The target is a colicin D immunity protein domain-containing protein from Actinomycetes, possibly just one domain of it.

Target sequence: MYDQRLLAAAQRILDGDDSANAVSALEGVLLDDYPDDERFDDLLEAVTLYAPGMRSPYIGRAEIRDAVRQALNAVDPDQ

Starting nanobody, numbered sequentially like the target: QVKLQESGGGLVQPGESLTLSCAVSVRRLIPVIMGWYRQAPGKQREMVASINILGETEYLDSVKGRFTVSRDNTKNTVKLQMNSLKPEDTAIYYCNARSRRLGEFEDYWGQGTQVTVSS

Co-folded model of the target and the binder:
Amino acid sequence: MYDQRLLAAAQRILDGDDSANAVSALEGVLLDDYPDDERFDDLLEAVTLYAPGMRSPYIGRAEIRDAVRQALNAVDPDQ
Amino acid sequence: QVKLQESGGGLVQPGESLTLSCAVSVRRLIPVIMGWYRQAPGKQREMVASINILGETEYLDSVKGRFTVSRDNTKNTVKLQMNSLKPEDTAIYYCNARSRRLGEFEDYWGQGTQVTVSS
Repeated sequence: MYDQRLLAAAQRILDGDDSANAVSALEGVLLDDYPDDERFDDLLEAVTLYAPGMRSPYIGRAEIRDAVRQALNAVDPDQ
Repeated sequence: QVKLQESGGGLVQPGESLTLSCAVSVRRLIPVIMGWYRQAPGKQREMVASINILGETEYLDSVKGRFTVSRDNTKNTVKLQMNSLKPEDTAIYYCNARSRRLGEFEDYWGQGTQVTVSS
């Protein structure tokens, strides 16, 4: 079962809004609601690294969408 | 707030080694780049070594082959192994961490640790 705020912020990105504001909103949810939850370590790293157009080690739009997708799969209550 | 704690400085003879260590003690900070800078009397602060979250490194030309930077991403620590030390390596060494938080680039500095190589 997903937290409502987490799902909304993540789905916004999956729906195509990978703006700085959208990614920062997701980061805010992770910091506020999941500060010690290791399930989101990879996602928190990805949002920290998200800067499209910048060179390594920063990541772009495809990578942030993949990280969000992976994080939602990891919190599926049926797994 | 972010707190960087350096250790390992001291007085050594030429040719000896030192290991500097630095830990970032801010909860949930993910340093994208960590590194070491130094400042000798009368000179500007200069980058000595850096290492990013993927383990890619950069070095000041005059320390290549003598200094090795490494990091532990689990503990957010960075170390500088300094071998074959020379008097010209004498300086205050500063730990640095660079990150992003809520869309902002942030840059954090330690207090500095003195390294003195006698001539």

All structures and binding outcomes here are computed predictions, untested by experiment.

## Candidate 1

Is R28D+I30F+E56L a favourable change to the starting design, our first template? No, predicted binding is far worse, with no reliable placement on the target. In the template, Arg28 forms a salt bridge with target Asp41, Ile30 rests against target Leu44, Glu45 and Thr48, and Glu56 hydrogen-bonds to target Ser56. Charge reversal, crowding by phenylalanine and the lost hydrogen bond could each contribute.

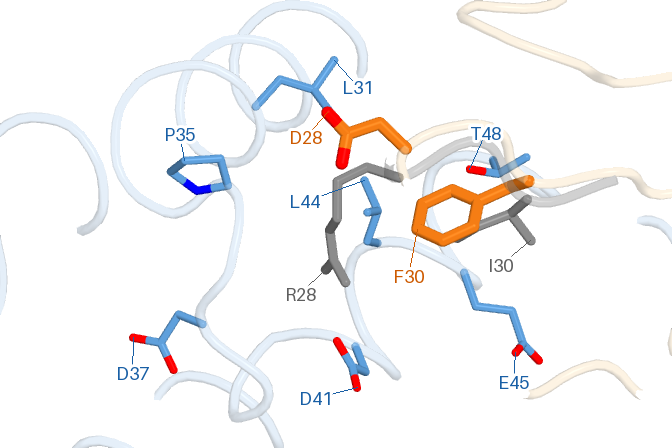
R28D and I30F overlaid on the template's pose near target Asp41 and Leu44, with old side chains gray, new ones orange and target residues blue. Each close-up shows one of several predicted models, with close polar atoms joined by dashes; only those that persist from model to model count as bonds in the text.

## Candidate 2

Would I30N+R100V compromise the hold on the target? Yes, severely: the prediction finds no dependable binding position. Asparagine puts a polar group where Ile30 lay against the target's helix. Valine has no side-chain donor to replace Arg100's hydrogen bond to the backbone of target Tyr50, and less reach toward target Tyr58.

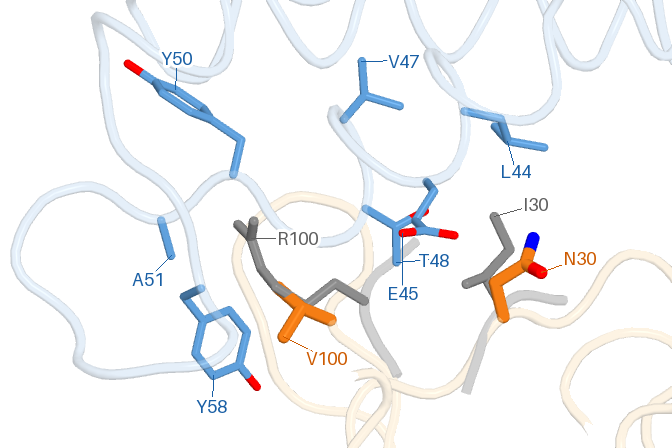
R100V and I30N overlaid on the template's pose near target Leu44, Thr48 and Tyr50.

## Candidate 3

If the template acquires E58D+L102I, which way does binding move? Sharply downward, the prediction says, leaving no clear docking arrangement. Binder Glu58 has no lasting target contact, whereas Leu102 nestles against target Glu27 and Leu31 and hydrogen-bonds to Glu27 through its backbone. Isoleucine branches closer to the backbone and may disturb that fit.

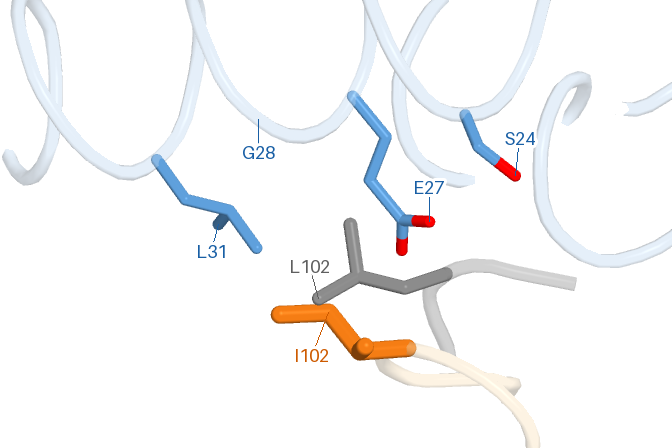
L102I beside target Glu27 and Leu31.

## Candidate 4

Does S99F+R101S+L102S favour binding? No, it is predicted to be far worse, and its placement is uncertain. Binder Ser99 only grazes target Thr48, and Arg101 only grazes target Glu27. Serine at 102 gives up leucine's nonpolar surface, while phenylalanine at 99 may be too bulky.

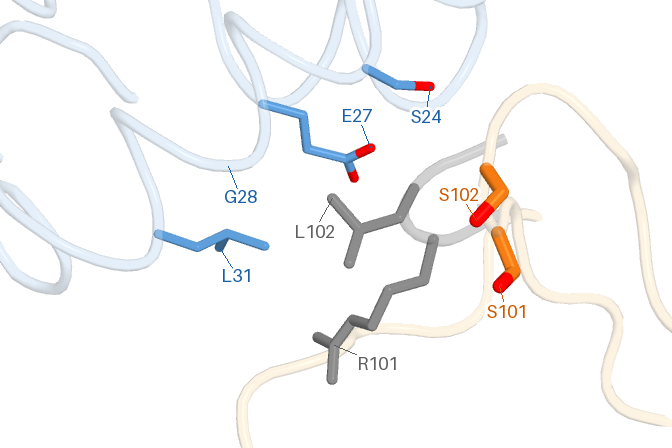
L102S and R101S near target Glu27 and Leu31.

## Candidate 5

Would V32I+L54N loosen the binder's grip? Unlikely; the predicted grip tightens, and this candidate becomes the template. Binder Val32 touched target Leu49, Pro57 and Tyr58, and the larger Ile32 trades Pro57 for Thr48. Asn54 keeps leucine's contact with Pro57 while adding a hydrogen bond to target Ser56. Fuller packing, the new bond or both may explain the gain.

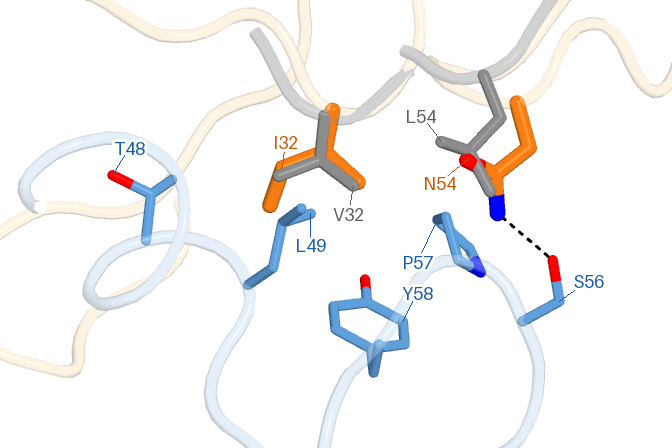
V32I and L54N among target Thr48, Leu49, Ser56, Pro57 and Tyr58.

## Candidate 6

Where does N52S+R101I take binding? Downward, in the prediction. Binder Asn52 leaned on target Pro57, which the shorter serine no longer holds. Arg101 rested on target Leu31, but isoleucine only skims it and Glu27. Binder Leu102 regains Leu31, and binder Arg27 switches its salt bridge from target Asp36 to Asp41, evidently without offsetting the losses.

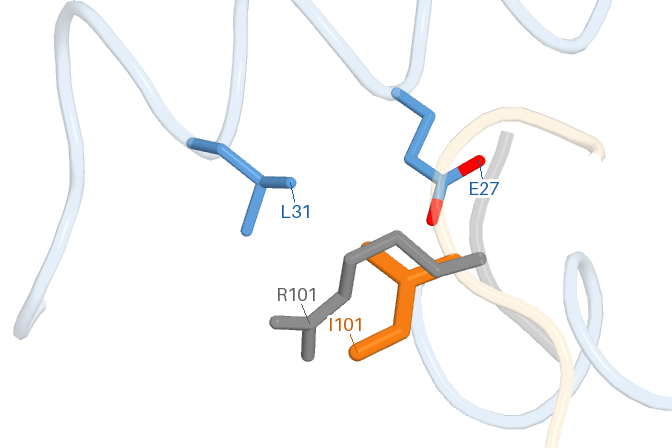
R101I near target Glu27 and Leu31.

## Candidate 7

Is N54Q+L102I a helpful change? No, modelled binding falls steeply, with no trustworthy pose. Glutamine lengthens binder residue 54 and may misplace the amide that bonded to target Ser56. L102I also recurs with a different partner, strengthening the suspicion that the site beside target Glu27 prefers leucine's shape.

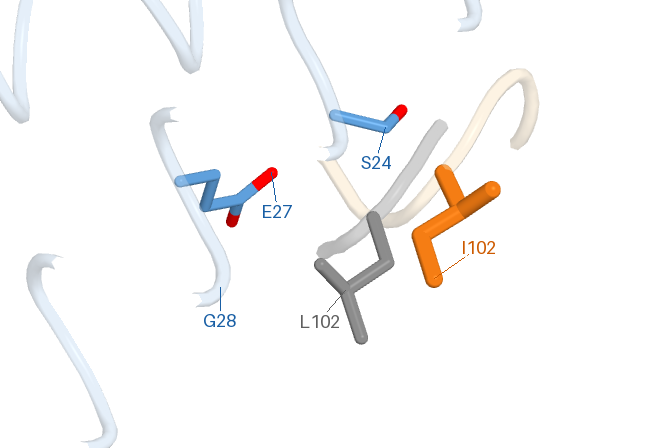
L102I overlaid on the template's pose near target Ser24, Glu27 and Gly28.

## Candidate 8

Would S99G+F105L weaken the hold? Yes, it is expected to. Binder Phe105 lay against target Tyr58, an aromatic pairing that leucine fails to replace, and glycine loses Ser99's faint touch on target Thr48. Binder Arg100 gains a hydrogen bond to Thr48's backbone and Leu102 meets target Leu31, apparently too little to compensate.

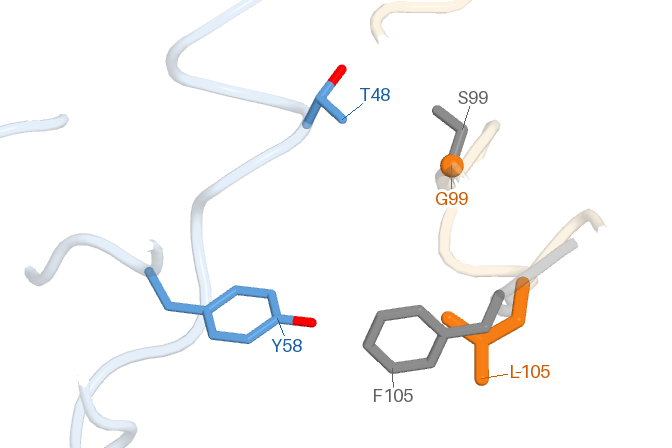
F105L and S99G near target Tyr58 and Thr48.

## Candidate 9

Suppose the template takes R28K+I32S+R100Q: which way does binding go? Far downward, with no credible complex predicted. The template's Arg28 hydrogen-bonds to the backbone of target Tyr34 and Pro35, and its Arg100 to that of Tyr50. Neither lysine nor glutamine reproduces arginine's broad, flat hydrogen-bonding tip. Serine also removes Ile32's nonpolar bulk beside target Leu49 and Tyr58.

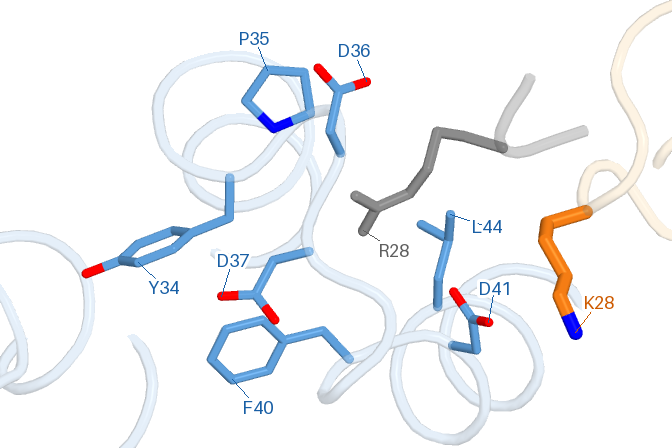
R28K overlaid on the template's pose near target Tyr34, Pro35 and Asp41.

## Candidate 10

Is L29I+I33Y+R101I favourable? Yes, predicted binding improves, making this the new template. Binder residue 29 has no steady target contact before or after. Tyr33 reaches target Pro57, which Ile33 did not, and aromatic rings often sit well against proline. Ile101 again only brushes target Glu27 and Leu31, while Leu102 takes over the Leu31 contact. R101I also appeared in the weaker candidate 6, so tyrosine is the more tempting explanation, though it is not tested alone.

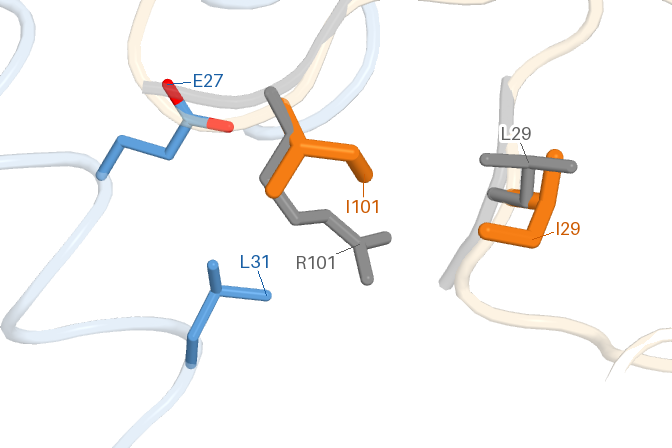
R101I and L29I, with target Glu27 and Leu31.

## Candidate 11

Would I32A+R100I+L102I compromise the grip? Yes, badly, and no convincing pose is predicted. Alanine is probably too small to cover target Thr48, Leu49 and Tyr58. Isoleucine at 100 cannot supply arginine's hydrogen bonds to the backbone of target Thr48 and Tyr50, and the suspect L102I returns.

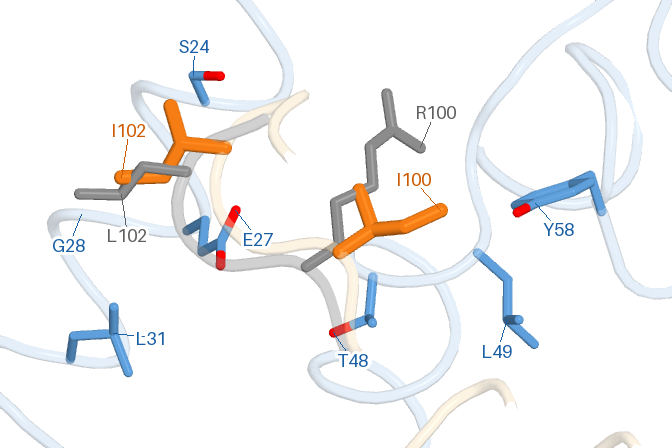
L102I and R100I overlaid on the template's pose near target Glu27, Leu31 and Thr48.

## Candidate 12

In which direction does Y33Q+S99N+F105L push binding? Steeply downward, by prediction. On the binder, Gln33 loses target Pro57, Asn99 loses the light touch on Thr48, and Leu105 scarcely reaches Tyr58. The unedited Ile30 also leaves target Leu44, Glu45 and Thr48, suggesting a wider shift after both rings are removed. New contacts from binder Arg28 to target Asp37 and Arg100 to Tyr58 do not rescue it.

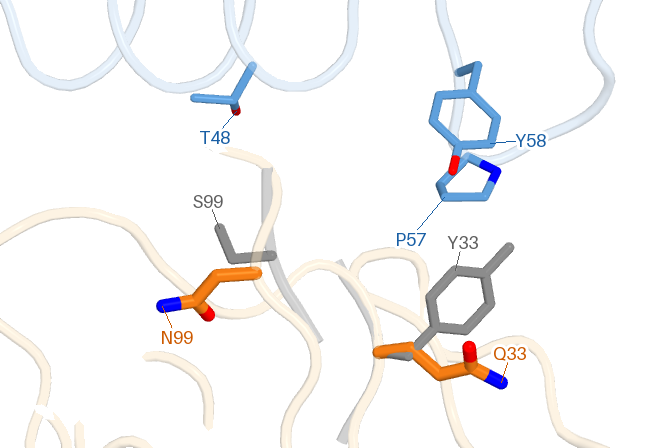
Y33Q and S99N near target Pro57, Thr48 and Tyr58.

## Candidate 13

Does R27Y+I30W+Y33R benefit binding? No, the predicted result is much poorer, without a settled pose. Binder Arg27 only skims target Pro35 and Asp36, so the other edits look more consequential. Tryptophan may overfill Ile30's place beside target Leu44, and arginine replaces the ring that met target Pro57.

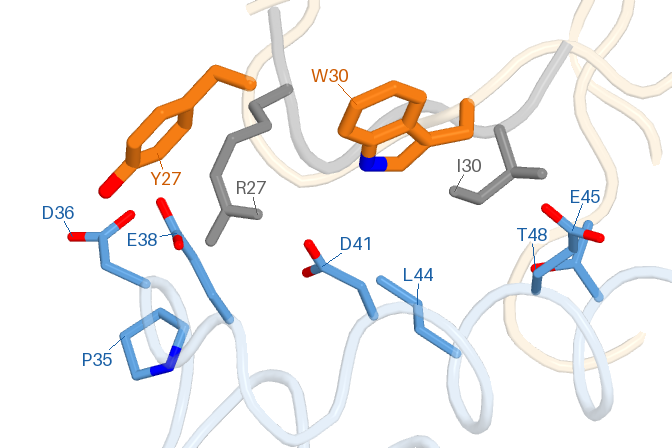
I30W and R27Y overlaid on the template's pose near target Pro35, Asp36 and Leu44.

## Candidate 14

Would R98Q+S99T undermine the hold? Probably not; the predicted hold stays about the same, and the template is kept. Binder residue 98 has no stable target contact in either form, and Thr99 grazes target Thr48 just as serine did. Binder Arg28 loses its hydrogen bond to target Pro35 and its contact with Leu44, so the contacts do not fully explain the even result.

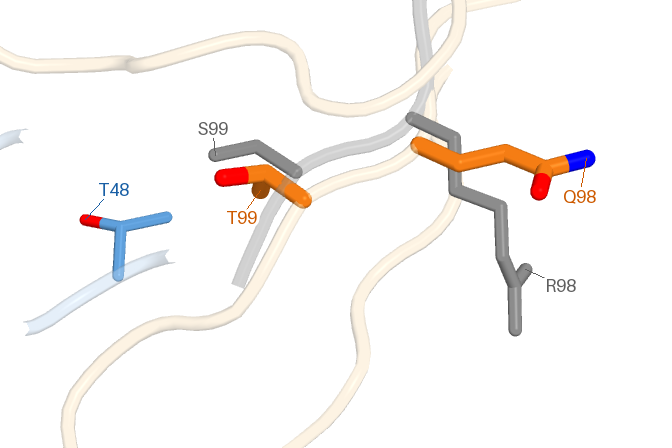
S99T and R98Q, with target Thr48.

## Candidate 15

Which way would N54F+R100L move binding? Strongly downward, with no reliable arrangement computed. Both edits replace hydrogen-bonding side chains with hydrocarbons, forfeiting binder Asn54's bond to target Ser56 and Arg100's bonds to the target backbone. Leucine served at 54 in the starting design, so bulk at that position or the missing arginine seems likelier to blame than lost polarity at 54.

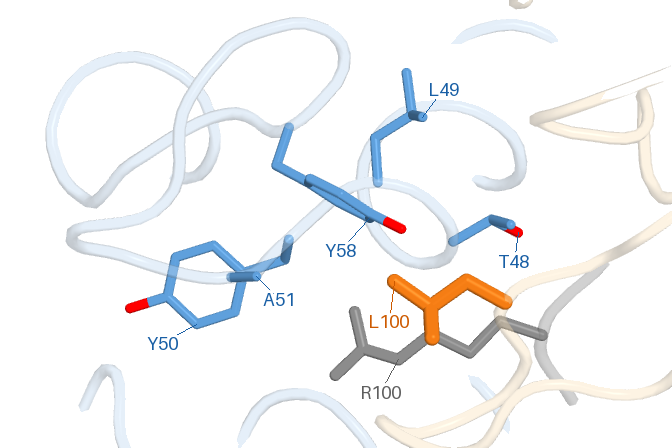
R100L overlaid on the template's pose near target Thr48, Tyr50 and Tyr58.

## Candidate 16

Is R27F+I32L+L102I a favourable change? No, binding is predicted to be far worse, and the docking is unresolved. Phenylalanine replaces a binder arginine with only faint contacts. The other edits preserve size but move a branch point, at 32 beside target Leu49 and at 102 beside target Glu27. Shape may matter at either, though L102I accompanies a collapse every time it appears.

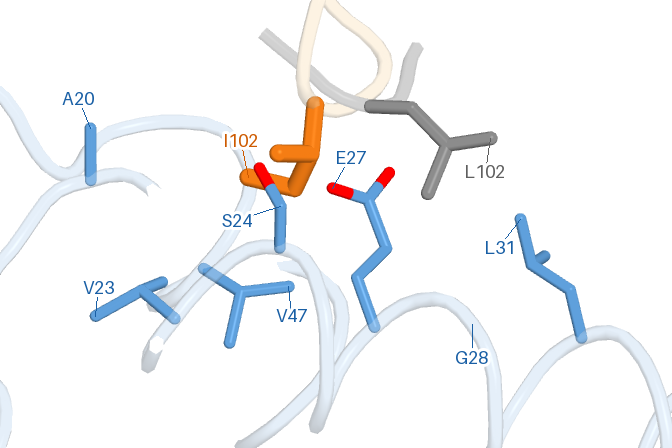
L102I overlaid on the template's pose near target Ser24, Glu27 and Leu31.

## Candidate 17

Would N54S+E56Y compromise the hold? Yes, a weaker hold is predicted. Binder Asn54 and Glu56 both hydrogen-bonded to target Ser56. Ser54 now only brushes Ser56 and Pro57, probably for lack of reach, and Tyr56 makes no lasting contact. Binder Arg28 also lets go of target Pro35 and Leu44, while Arg27 picks up target Glu38.

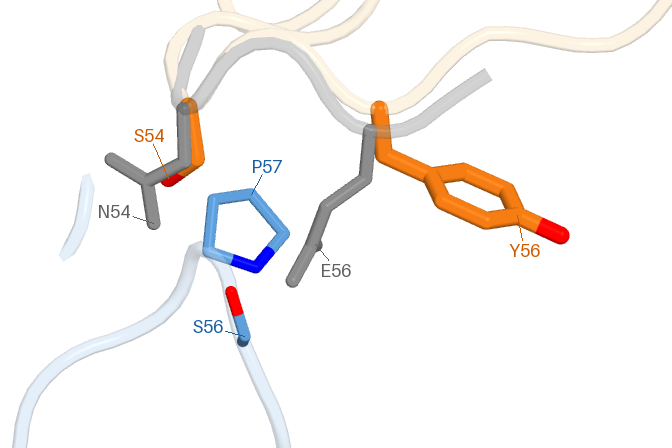
N54S and E56Y near target Ser56 and Pro57.

## Candidate 18

If the template acquires Y33H+R100S, where does binding go? A long way down, with no dependable pose predicted. Histidine offers target Pro57 a smaller, more polar ring. Serine can donate a hydrogen bond, but is probably too short to reach the target backbone at Thr48 and Tyr50 as Arg100 does.

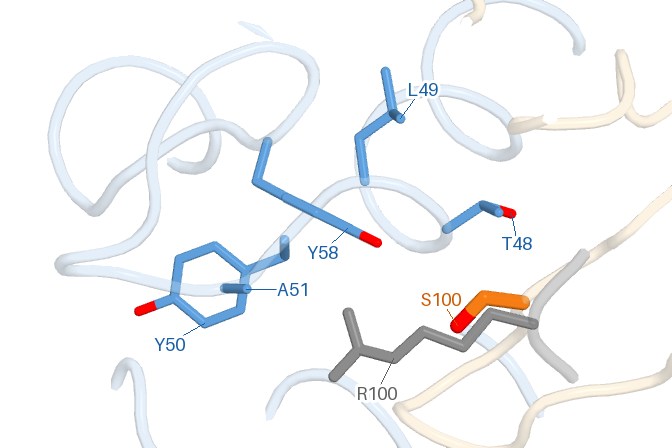
R100S overlaid on the template's pose near target Thr48, Tyr50 and Tyr58.

## What the target wants

The best design is candidate 10, which carries L29I+V32I+I33Y+L54N+R101I. It is predicted to bind far better than the start, with moderate confidence in the interface.

Final sequence: QVKLQESGGGLVQPGESLTLSCAVSVRRIIPIYMGWYRQAPGKQREMVASININGETEYLDSVKGRFTVSRDNTKNTVKLQMNSLKPEDTAIYYCNARSRILGEFEDYWGQGTQVTVSS

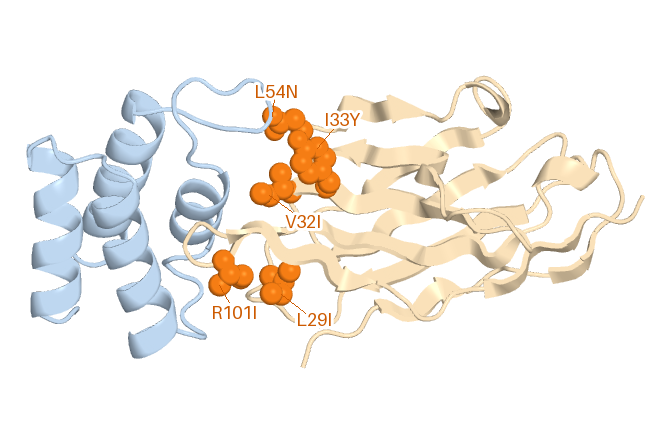
The final complex, with the target pale blue, the binder pale orange and side chains that differ from the start as orange spheres.

The predictions favour a centre of medium-sized nonpolar side chains, with binder Ile30, Ile32 and Ile53 covering the target surface formed by Leu44, Glu45, Thr48 and Leu49. They favour rings next to the target's loop: Tyr33 against Pro57, and Phe105 against Tyr58. Binder Asn52 and Asn54 also meet Pro57, while Asn54 and Glu56 supply hydrogen bonds to target Ser56.

Long, positive hydrogen-bond donors suit two other sites. Binder Arg28 engages target Asp41 and the backbone of Pro35, and Arg100 reaches the backbone of target Thr48 and Tyr50. Leucine is favoured at binder position 102, against target Glu27 and Leu31.

The predictions argue most consistently against replacing Arg100 or Leu102, since every such candidate fares far worse. They also discourage bulky or polar residues at 30, small ones at 32, and removing the rings at 33 and 105, while binder positions 98 and 99 tolerate modest changes. Because edits always come in groups, each of these preferences remains an inference.